User: The target is a PqqD family protein from Gammaproteobacteria.
Target sequence: MNHLQSIIGRATQVCYTQIAHDEIVILNPIDENFYHLNESAVDLWLSLETPKTVLELAQVLAKKYAGHAKLYQQDVIDWIDDTKQKGILITMENVNATTHA
Starting binder sequence: MSAAELRELGFSESTVEFLYSSPEIKLIARMVREGEVTPEEWAEGLLEVVRERAAAGLPPISFAEYIAVLRRKRRERLRREGLLQ

Here is the predicted structure of the unmutated complex.
Amino acid sequence: MNHLQSIIGRATQVCYTQIAHDEIVILNPIDENFYHLNESAVDLWLSLETPKTVLELAQVLAKKYAGHAKLYQQDVIDWIDDTKQKGILITMENVNATTHA
Amino acid sequence: MSAAELRELGFSESTVEFLYSSPEIKLIARMVREGEVTPEEWAEGLLEVVRERAAAGLPPISFAEYIAVLRRKRRERLRREGLLQ
Repeated sequence: MNHLQSIIGRATQVCYTQIAHDEIVILNPIDENFYHLNESAVDLWLSLETPKTVLELAQVLAKKYAGHAKLYQQDVIDWIDDTKQKGILITMENVNATTHA
Repeated sequence: MSAAELRELGFSESTVEFLYSSPEIKLIARMVREGEVTPEEWAEGLLEVVRERAAAGLPPISFAEYIAVLRRKRRERLRREGLLQ
């Protein structure tokens, strides 16, 4: 139910470099793998310089590629799930989500 | 953009492509993991090889050249730090 409100961030141990406008290479030193991101995945990765909710990530795509964020939500969820499985994204915990609210 | 278009752009079964499954990729990754090469050297070295090969009209990546660049950067750093004998 709260997938859209999940906060997503980059794993802290990875490093990356942008080798072209639409290409990023990521190294995860823990699993000793390189990962290649292209096109819209680059947009999502760059926006995650600061943590963002799943909904905010869908909004990034909607803003750049036109259309309503709802059109992108499932694809963003699928990308997040695949990319978390590779250990280069994490779901962040809301530290004070219950503070007096 | 449609879900199909996003899948063609990298949102398919695996949206994070594993560039290579080769001993050279594992060696380079291990060099960073074990601290032989810093993440900054990894990134600078990759960009250097990609740029030089593009300027020469060659394929973007030669792993032998990349490993050599990384080892040179490591030696230069160790000399600056007084750690190379």
Structures and binding effects here are all computed, not measured, and they could be wrong. The starting binder is the first template. Does the candidate with Ile28 to Leu, Leu46 to Gly and Leu47 to Ala bind the target more tightly than it does?

Reply: No, less tightly, by prediction. In the template, Ile28 on binder helix 2 rests against the target's Phe34, while Leu46 and Leu47 on helix 3 cover its Ile19, with Leu46 also reaching Val25. The variant's pose can't be modelled with confidence, so its new contacts are unknown. Two of the edits shrink greasy side chains, which probably uncovers nonpolar surface, but the three can't be separated.

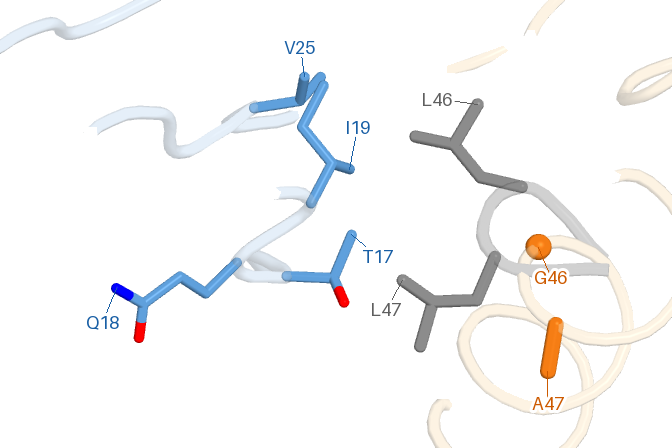
Leu46 to Gly and Leu47 to Ala, laid onto the template's pose near target Thr17, Gln18, Ile19 and Val25 (old side chains gray, new ones orange, target residues blue). These views use one predicted model apiece and draw its polar contacts as dashes; the text counts only contacts that most of the models share.

User: The template stays, then. Rate Leu19 to Ala with Arg33 to Ser as a modification to the binder's binding.

Reply: Harmful, most likely. Leu19, on the binder's strand, packs against the target's Phe34. Arg33, on helix 2, lies over the target's Pro29 and forms a salt bridge with its Glu32. Serine has no charge to offer Glu32, and alanine offers less surface to Phe34. Either loss could matter, and the variant's own pose is uncertain.

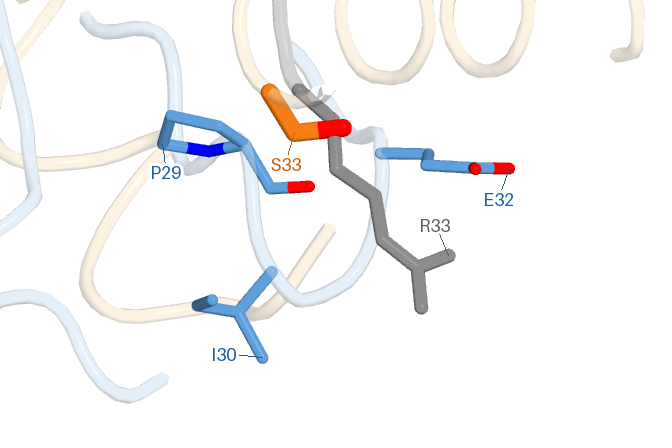
Arg33 to Ser, laid onto the template's pose near target Pro29, Ile30 and Glu32.

User: With the template unchanged, how does Ala29 to Arg alone change affinity for the target?

Reply: It probably lowers it. Ala29 sits on helix 2, against the target's Glu32. A positive charge there might look attractive, yet the prediction goes the other way, without a reliable pose to show why. Perhaps the spot is too tight for a long side chain.

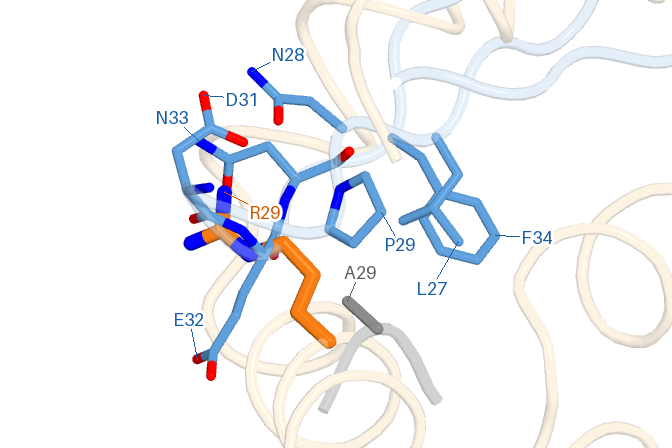
Ala29 to Arg, laid onto the template's pose near target residues Leu27 to Pro29 and Asp31 to Phe34.

User: Still the same template. How does the candidate with Leu9 to Ile, Arg30 to Ala and Trp42 to His compare with it in affinity?

Reply: It is predicted to fall short. Leu9, on helix 1, only grazes the target's Asn38 and Glu39. Arg30, on helix 2, pairs with the target's Glu32, and alanine gives up that charge. Trp42, on helix 3, spreads over Cys15, Tyr16, Thr17, Val25, Ile26, Leu27 and Phe34 of the target. Histidine is smaller and more polar, so it probably covers that patch less well. No confident pose of the variant exists to divide the blame.

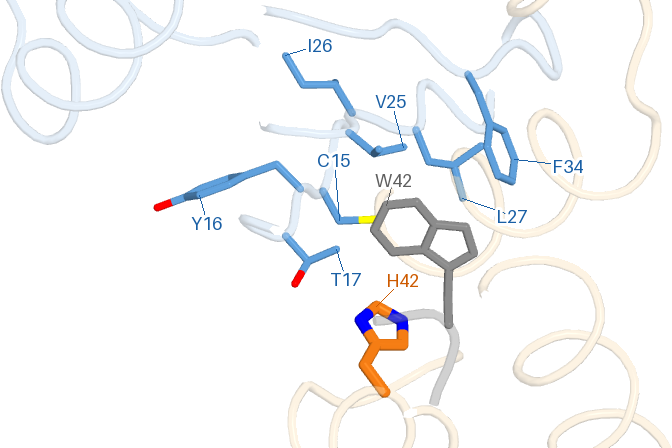
Trp42 to His, laid onto the template's pose near target Cys15, Tyr16, Thr17, Val25, Ile26, Leu27 and Phe34.

User: The template holds. Should Phe18 to Arg with Leu19 to Val be considered a gain-of-binding variant?

Reply: Yes, it is predicted to gain binding, and by a large margin, so it becomes the template. Both residues lie on the binder's strand. Phe18 has only marginal contact with the target's Phe34 and Tyr35; Arg18 forms a backbone-to-backbone hydrogen bond with His36. Position 19 moves from Phe34 to Asn33 and Tyr35. Elsewhere, Met1 reaches the target's Leu71 and Phe63 reaches Phe34, while Arg7 loses its salt bridge with Asp75. The gain may come from a better-seated strand, but it belongs to the pair.

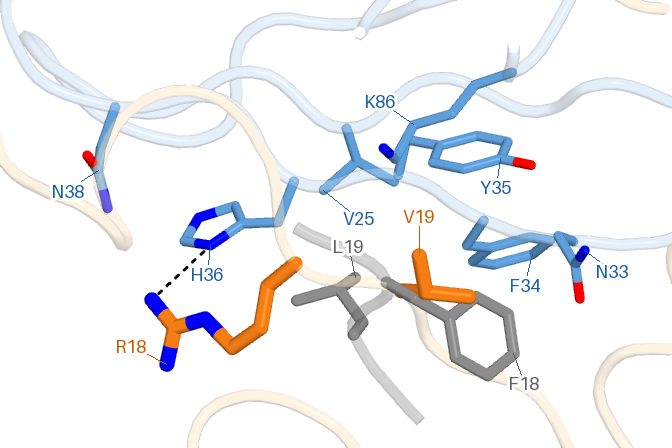
Phe18 to Arg and Leu19 to Val near target Val25, Asn33, Phe34, Tyr35, His36, Asn38 and Lys86.

User: On this new template, say what Phe63 to Ile does to the interaction with the target.

Reply: It loosens the interaction, according to the prediction. Phe63, on helix 4, packs against the target's Phe34, and Ile63 keeps no steady contact with the target. An aromatic ring probably suits this aromatic neighbor better than a smaller branched chain.

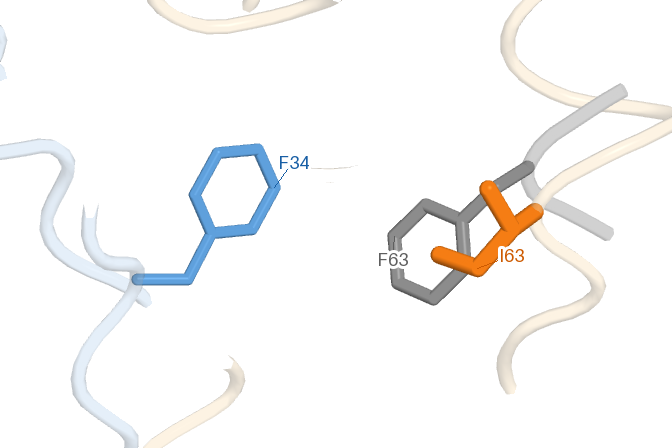
Phe63 to Ile near target Phe34.

User: The template keeps Phe63. Does the Ala29 to Trp, Val32 to Phe variant bind more tightly than the template?

Reply: No, far less tightly, by prediction. Both positions are on helix 2, with Ala29 against the target's Glu32 and Val32 against its Leu27. The edits put two large rings where small side chains sat, so crowding is a likely cause. The pose is too uncertain to confirm that, or to say which edit hurts more.

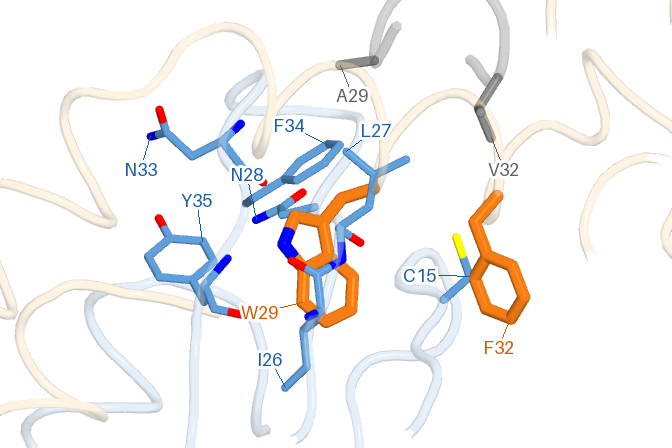
Ala29 to Trp and Val32 to Phe, laid onto the template's pose near target Cys15, Ile26, Leu27, Asn28, Asn33, Phe34 and Tyr35.

User: Same template again. Rate Glu17 to Val as a modification to its binding.

Reply: Beneficial, most likely, and it is carried forward. Glu17, in the loop before the strand, has a salt bridge with the target's Lys86 and a backbone hydrogen bond with His36, but it also sits close to the like-charged Asp82. Val17 gives up those polar links and packs on Tyr35, Leu37, Thr83 and Lys86. Nonpolar packing, free of repulsion from Asp82, probably outweighs the lost salt bridge. Val32 and Arg33 also pick up contact with Pro29 and Ile30 of the target.

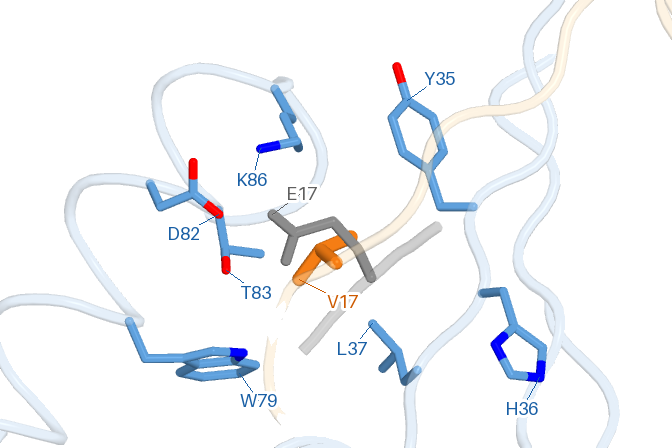
Glu17 to Val near target Tyr35, His36, Leu37, Trp79, Asp82, Thr83 and Lys86.

User: With Val17 in the template, how do Ser14 to Leu and Ala43 to Gln together change affinity?

Reply: They probably lower it, although the contact list grows. Ser14, in a loop, has slight contact with the target's Asn38; Leu14 packs on Ser40, Ala41, Leu44, Asp75, Val76 and Trp79. On helix 3, Gln43 keeps Ala43's packing on Thr17 and adds a hydrogen bond to the backbone of Tyr16. Val17 does lose its contact with Lys86, but the contacts as a whole don't explain the drop.

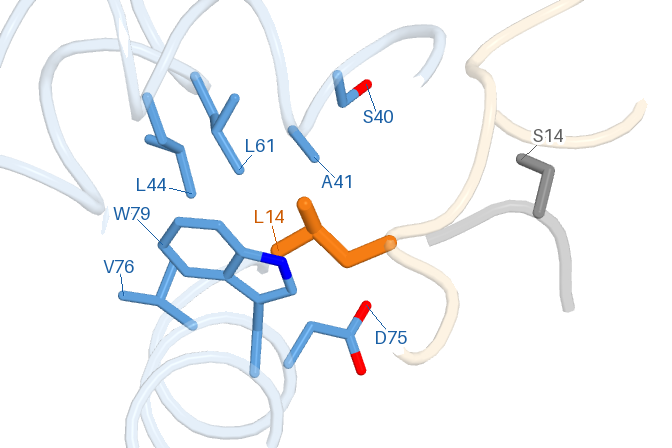
Ser14 to Leu, with the old binder laid onto the new pose, near target Ser40, Ala41, Leu44, Leu61, Asp75, Val76 and Trp79.

User: The template stands. How does the candidate with Leu9 to Asn, Lys26 to Asn and Ala29 to Gln compare with it?

Reply: It is predicted to fall far short. Leu9 now packs on the target's Tyr72, and asparagine is a polar replacement there. Lys26 and Ala29, both on helix 2, lie against Glu32; losing the lysine removes a positive charge beside that acid. Any of the three edits could contribute, and the new pose isn't dependable.

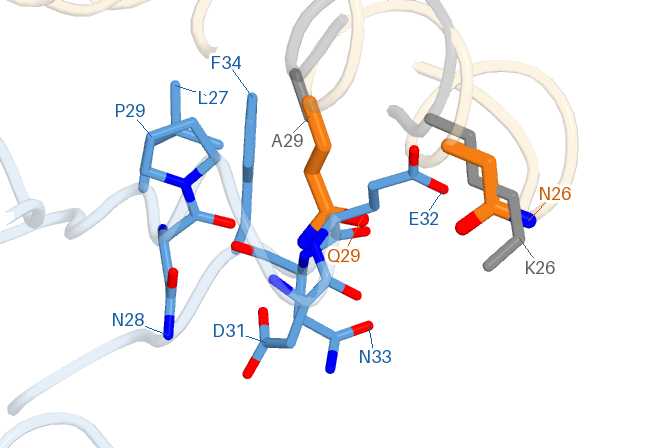
Lys26 to Asn and Ala29 to Gln, laid onto the template's pose near target residues Leu27 to Pro29 and Asp31 to Phe34.

User: No change to the template. Should Phe63 to Lys be considered a gain-of-binding variant?

Reply: No, it is predicted to lose binding. Phe63's packing on the target's Phe34 disappears, and Lys63 finds no steady partner. A charged, flexible chain is probably a poor match for an aromatic ring. Val32 and Arg33 also lose their contacts with Pro29 and Ile30, while Thr15 gains one with Trp79.

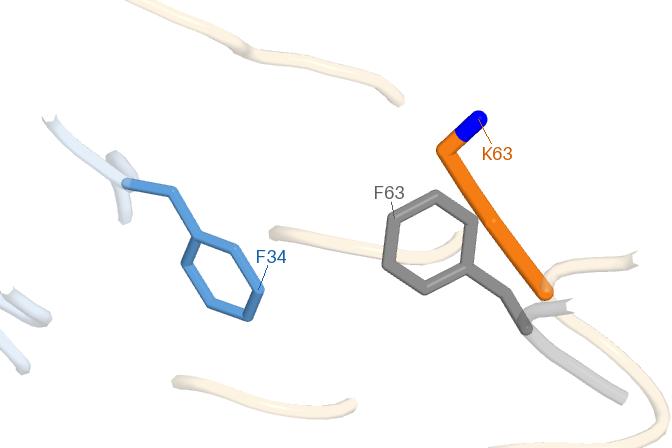
Phe63 to Lys near target Phe34.

User: Keeping the template, say what Ala43 to His does to the interaction.

Reply: It loosens it, by prediction, even though His43 still packs on the target's Thr17 and adds a hydrogen bond to it. Val17 and Leu47 gain contacts too, with Trp79 and Thr17. The contacts therefore don't account for the loss; one possibility is that the larger side chain fits poorly here.

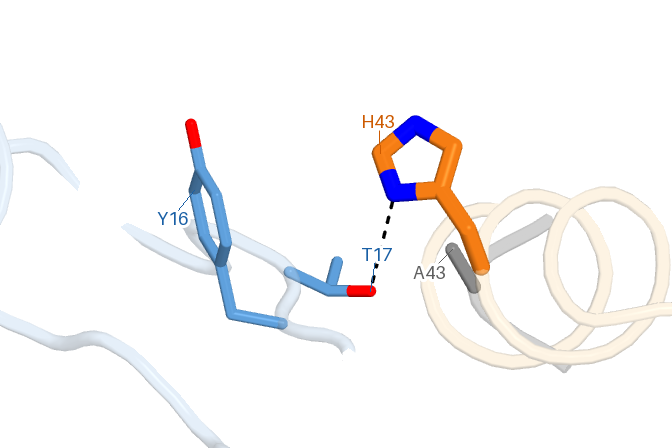
Ala43 to His near target Tyr16 and Thr17.

User: Ala43 stays. Does the variant with Ser14 to Tyr, Trp42 to Leu and Leu46 to Pro bind more tightly than the template?

Reply: No, it is predicted to bind far less tightly. Ser14 contributes little, but Trp42 covers its broad patch from Cys15 to Phe34, and Leu46 packs on Thr17, Ile19 and Val25. Proline tends to disrupt a helix, which could disturb all of helix 3. The edits came together and the pose is unreliable, so the share of each is unknown.

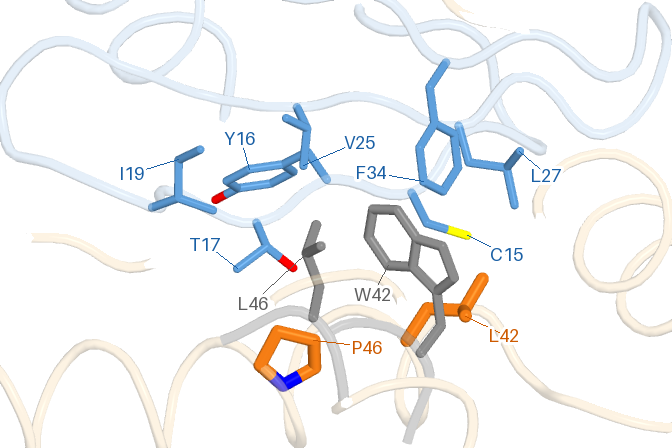
Trp42 to Leu and Leu46 to Pro near target Cys15, Tyr16, Thr17, Ile19, Val25, Leu27 and Phe34.

User: The template is unchanged. Rate Ile25 to Ser with Phe63 to Gln.

Reply: Harmful, most likely. Ile25, on helix 2, packs on the target's Asn33 and Phe34; Ser25 keeps only Phe34. Gln63 loses Phe63's contact with Phe34, and Ser21 loses a hydrogen bond to Asn33. Both edits swap nonpolar side chains for polar ones, which probably weakens the cover over Phe34.

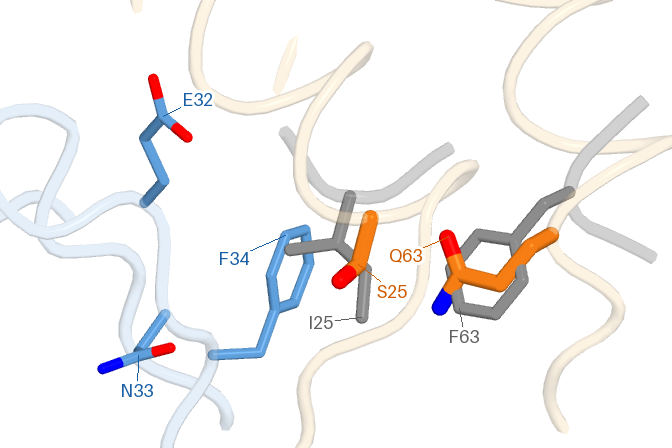
Ile25 to Ser and Phe63 to Gln near target Glu32, Asn33 and Phe34.

User: With Ile25 and Phe63 kept, how does Ile28 to Thr alone change affinity?

Reply: It probably lowers it, and by a lot. Ile28 packs on the target's Phe34, whereas Thr28 hardly meets it, and Arg33 loses contact with Ile30. Threonine is smaller and more polar than isoleucine, a likely handicap against an aromatic ring.

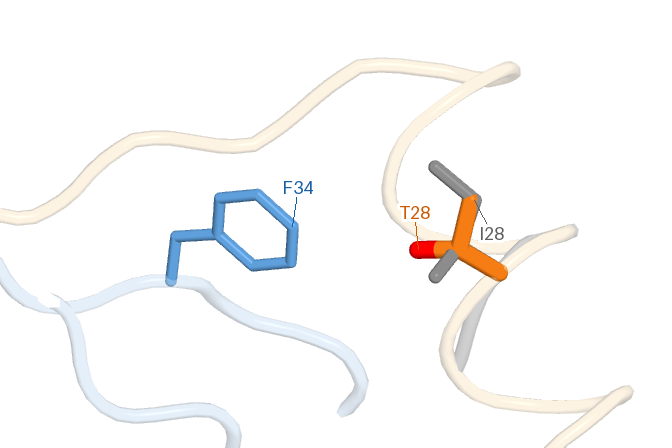
Ile28 to Thr near target Phe34.

User: Same template. How does the candidate with Leu9 to Ile, Lys26 to Gln and Ala43 to Leu compare with it?

Reply: It is predicted to fall well short. The template has Leu9 on the target's Tyr72, Lys26 on Glu32 and Ala43 on Thr17. Glutamine drops the positive charge near Glu32, one plausible cost, but no trustworthy pose shows what the three edits do together.

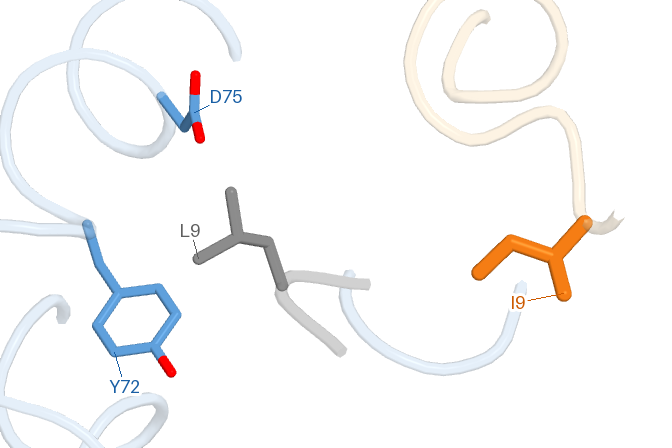
Leu9 to Ile, laid onto the template's pose near target Tyr72 and Asp75.

User: The template carries on. Should Thr15 to Leu, Ser62 to Asp and Tyr66 to Leu be considered a gain-of-binding variant?

Reply: Yes, it is predicted to gain binding, and it becomes the template. Thr15, in a loop, brushes the target's Asn38, Ser40 and Trp79; Leu15 packs on Ser40, Ala41, Asp75 and Trp79. Position 62 has no steady target contact before or after, and Leu66, on helix 4, stays on Phe34 as Tyr66 did. Ala3 and Leu6 gain contact with Tyr65, and Phe11 with Tyr72. The added nonpolar surface at position 15 is a likely help, though the gain belongs to all three edits.

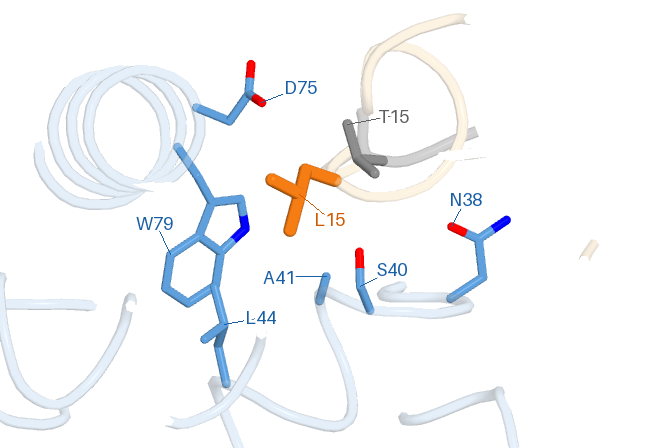
Thr15 to Leu near target Asn38, Ser40, Ala41, Leu44, Asp75 and Trp79.

User: On this template, say what Tyr20 to Leu, Ser21 to Gly and Val32 to Ile do to the interaction.

Reply: They loosen it, by prediction, so the template stays. Tyr20, on the strand, has a backbone hydrogen bond with the target's Phe34 and packs on His36; Leu20 holds neither steadily. Gly21 loses Ser21's slight contact with Glu32 and Asn33. Ile32 stays on Pro29 but trades Leu27 for Cys15. Losing the strand's hold at Tyr20 may be the main cost, despite new contacts to Asn38 and Leu37 from the neighboring loop.

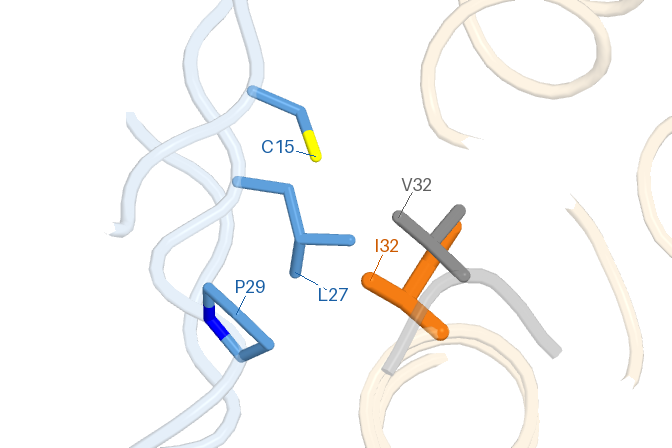
Val32 to Ile near target Cys15, Leu27 and Pro29.

User: Which design is best overall, and what does this target want from a binder?

Reply: The best is the current template, which carries Glu17 to Val, Phe18 to Arg, Leu19 to Val, Thr15 to Leu, Ser62 to Asp and Tyr66 to Leu. It is predicted to bind far better than the starting binder.
Final binder sequence: MSAAELRELGFSESLVVRVYSSPEIKLIARMVREGEVTPEEWAEGLLEVVRERAAAGLPPIDFAELIAVLRRKRRERLRREGLLQ

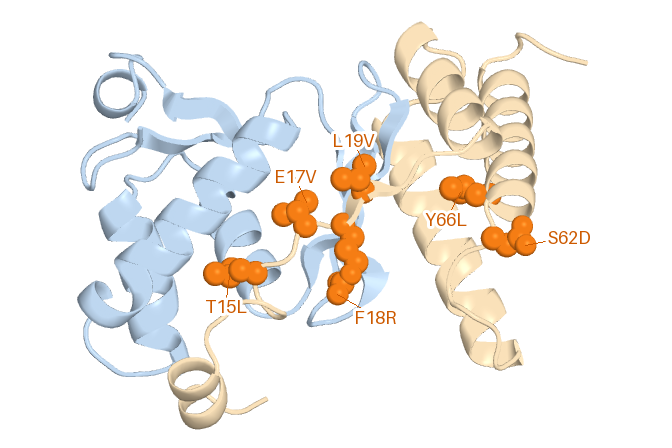
The whole final complex, target pale blue and binder pale orange, with side chains that differ from the start as orange spheres.

The predictions favor a nonpolar cover over the target's Phe34. Ile28 and Phe63 have the clearest support, since single edits there lose binding: threonine fails at 28, and isoleucine and lysine at 63. Ile25 and Leu66 join that cover. Trp42 spans the widest patch, and both replacements, histidine and leucine, sit in losing groups, so a large aromatic looks best there, with some doubt. Leu46 and Leu47 beside it cover Ile19.

At the other edge, the predictions favor valine at 17, beside Tyr35, Leu37 and Lys86, and, less certainly because the edits were grouped, leucine at 15, arginine at 18 and valine at 19. Near the target's Glu32, positive charge at Lys26, Arg30 and Arg33 looks worth keeping, though every edit there came with others.

What to avoid is bulk at Ala29 and Ala43, where arginine and histidine each lose alone, and polar replacements in the cover over Phe34. More contacts aren't a guarantee either: some candidates gain hydrogen bonds or packing and are still predicted to bind less well.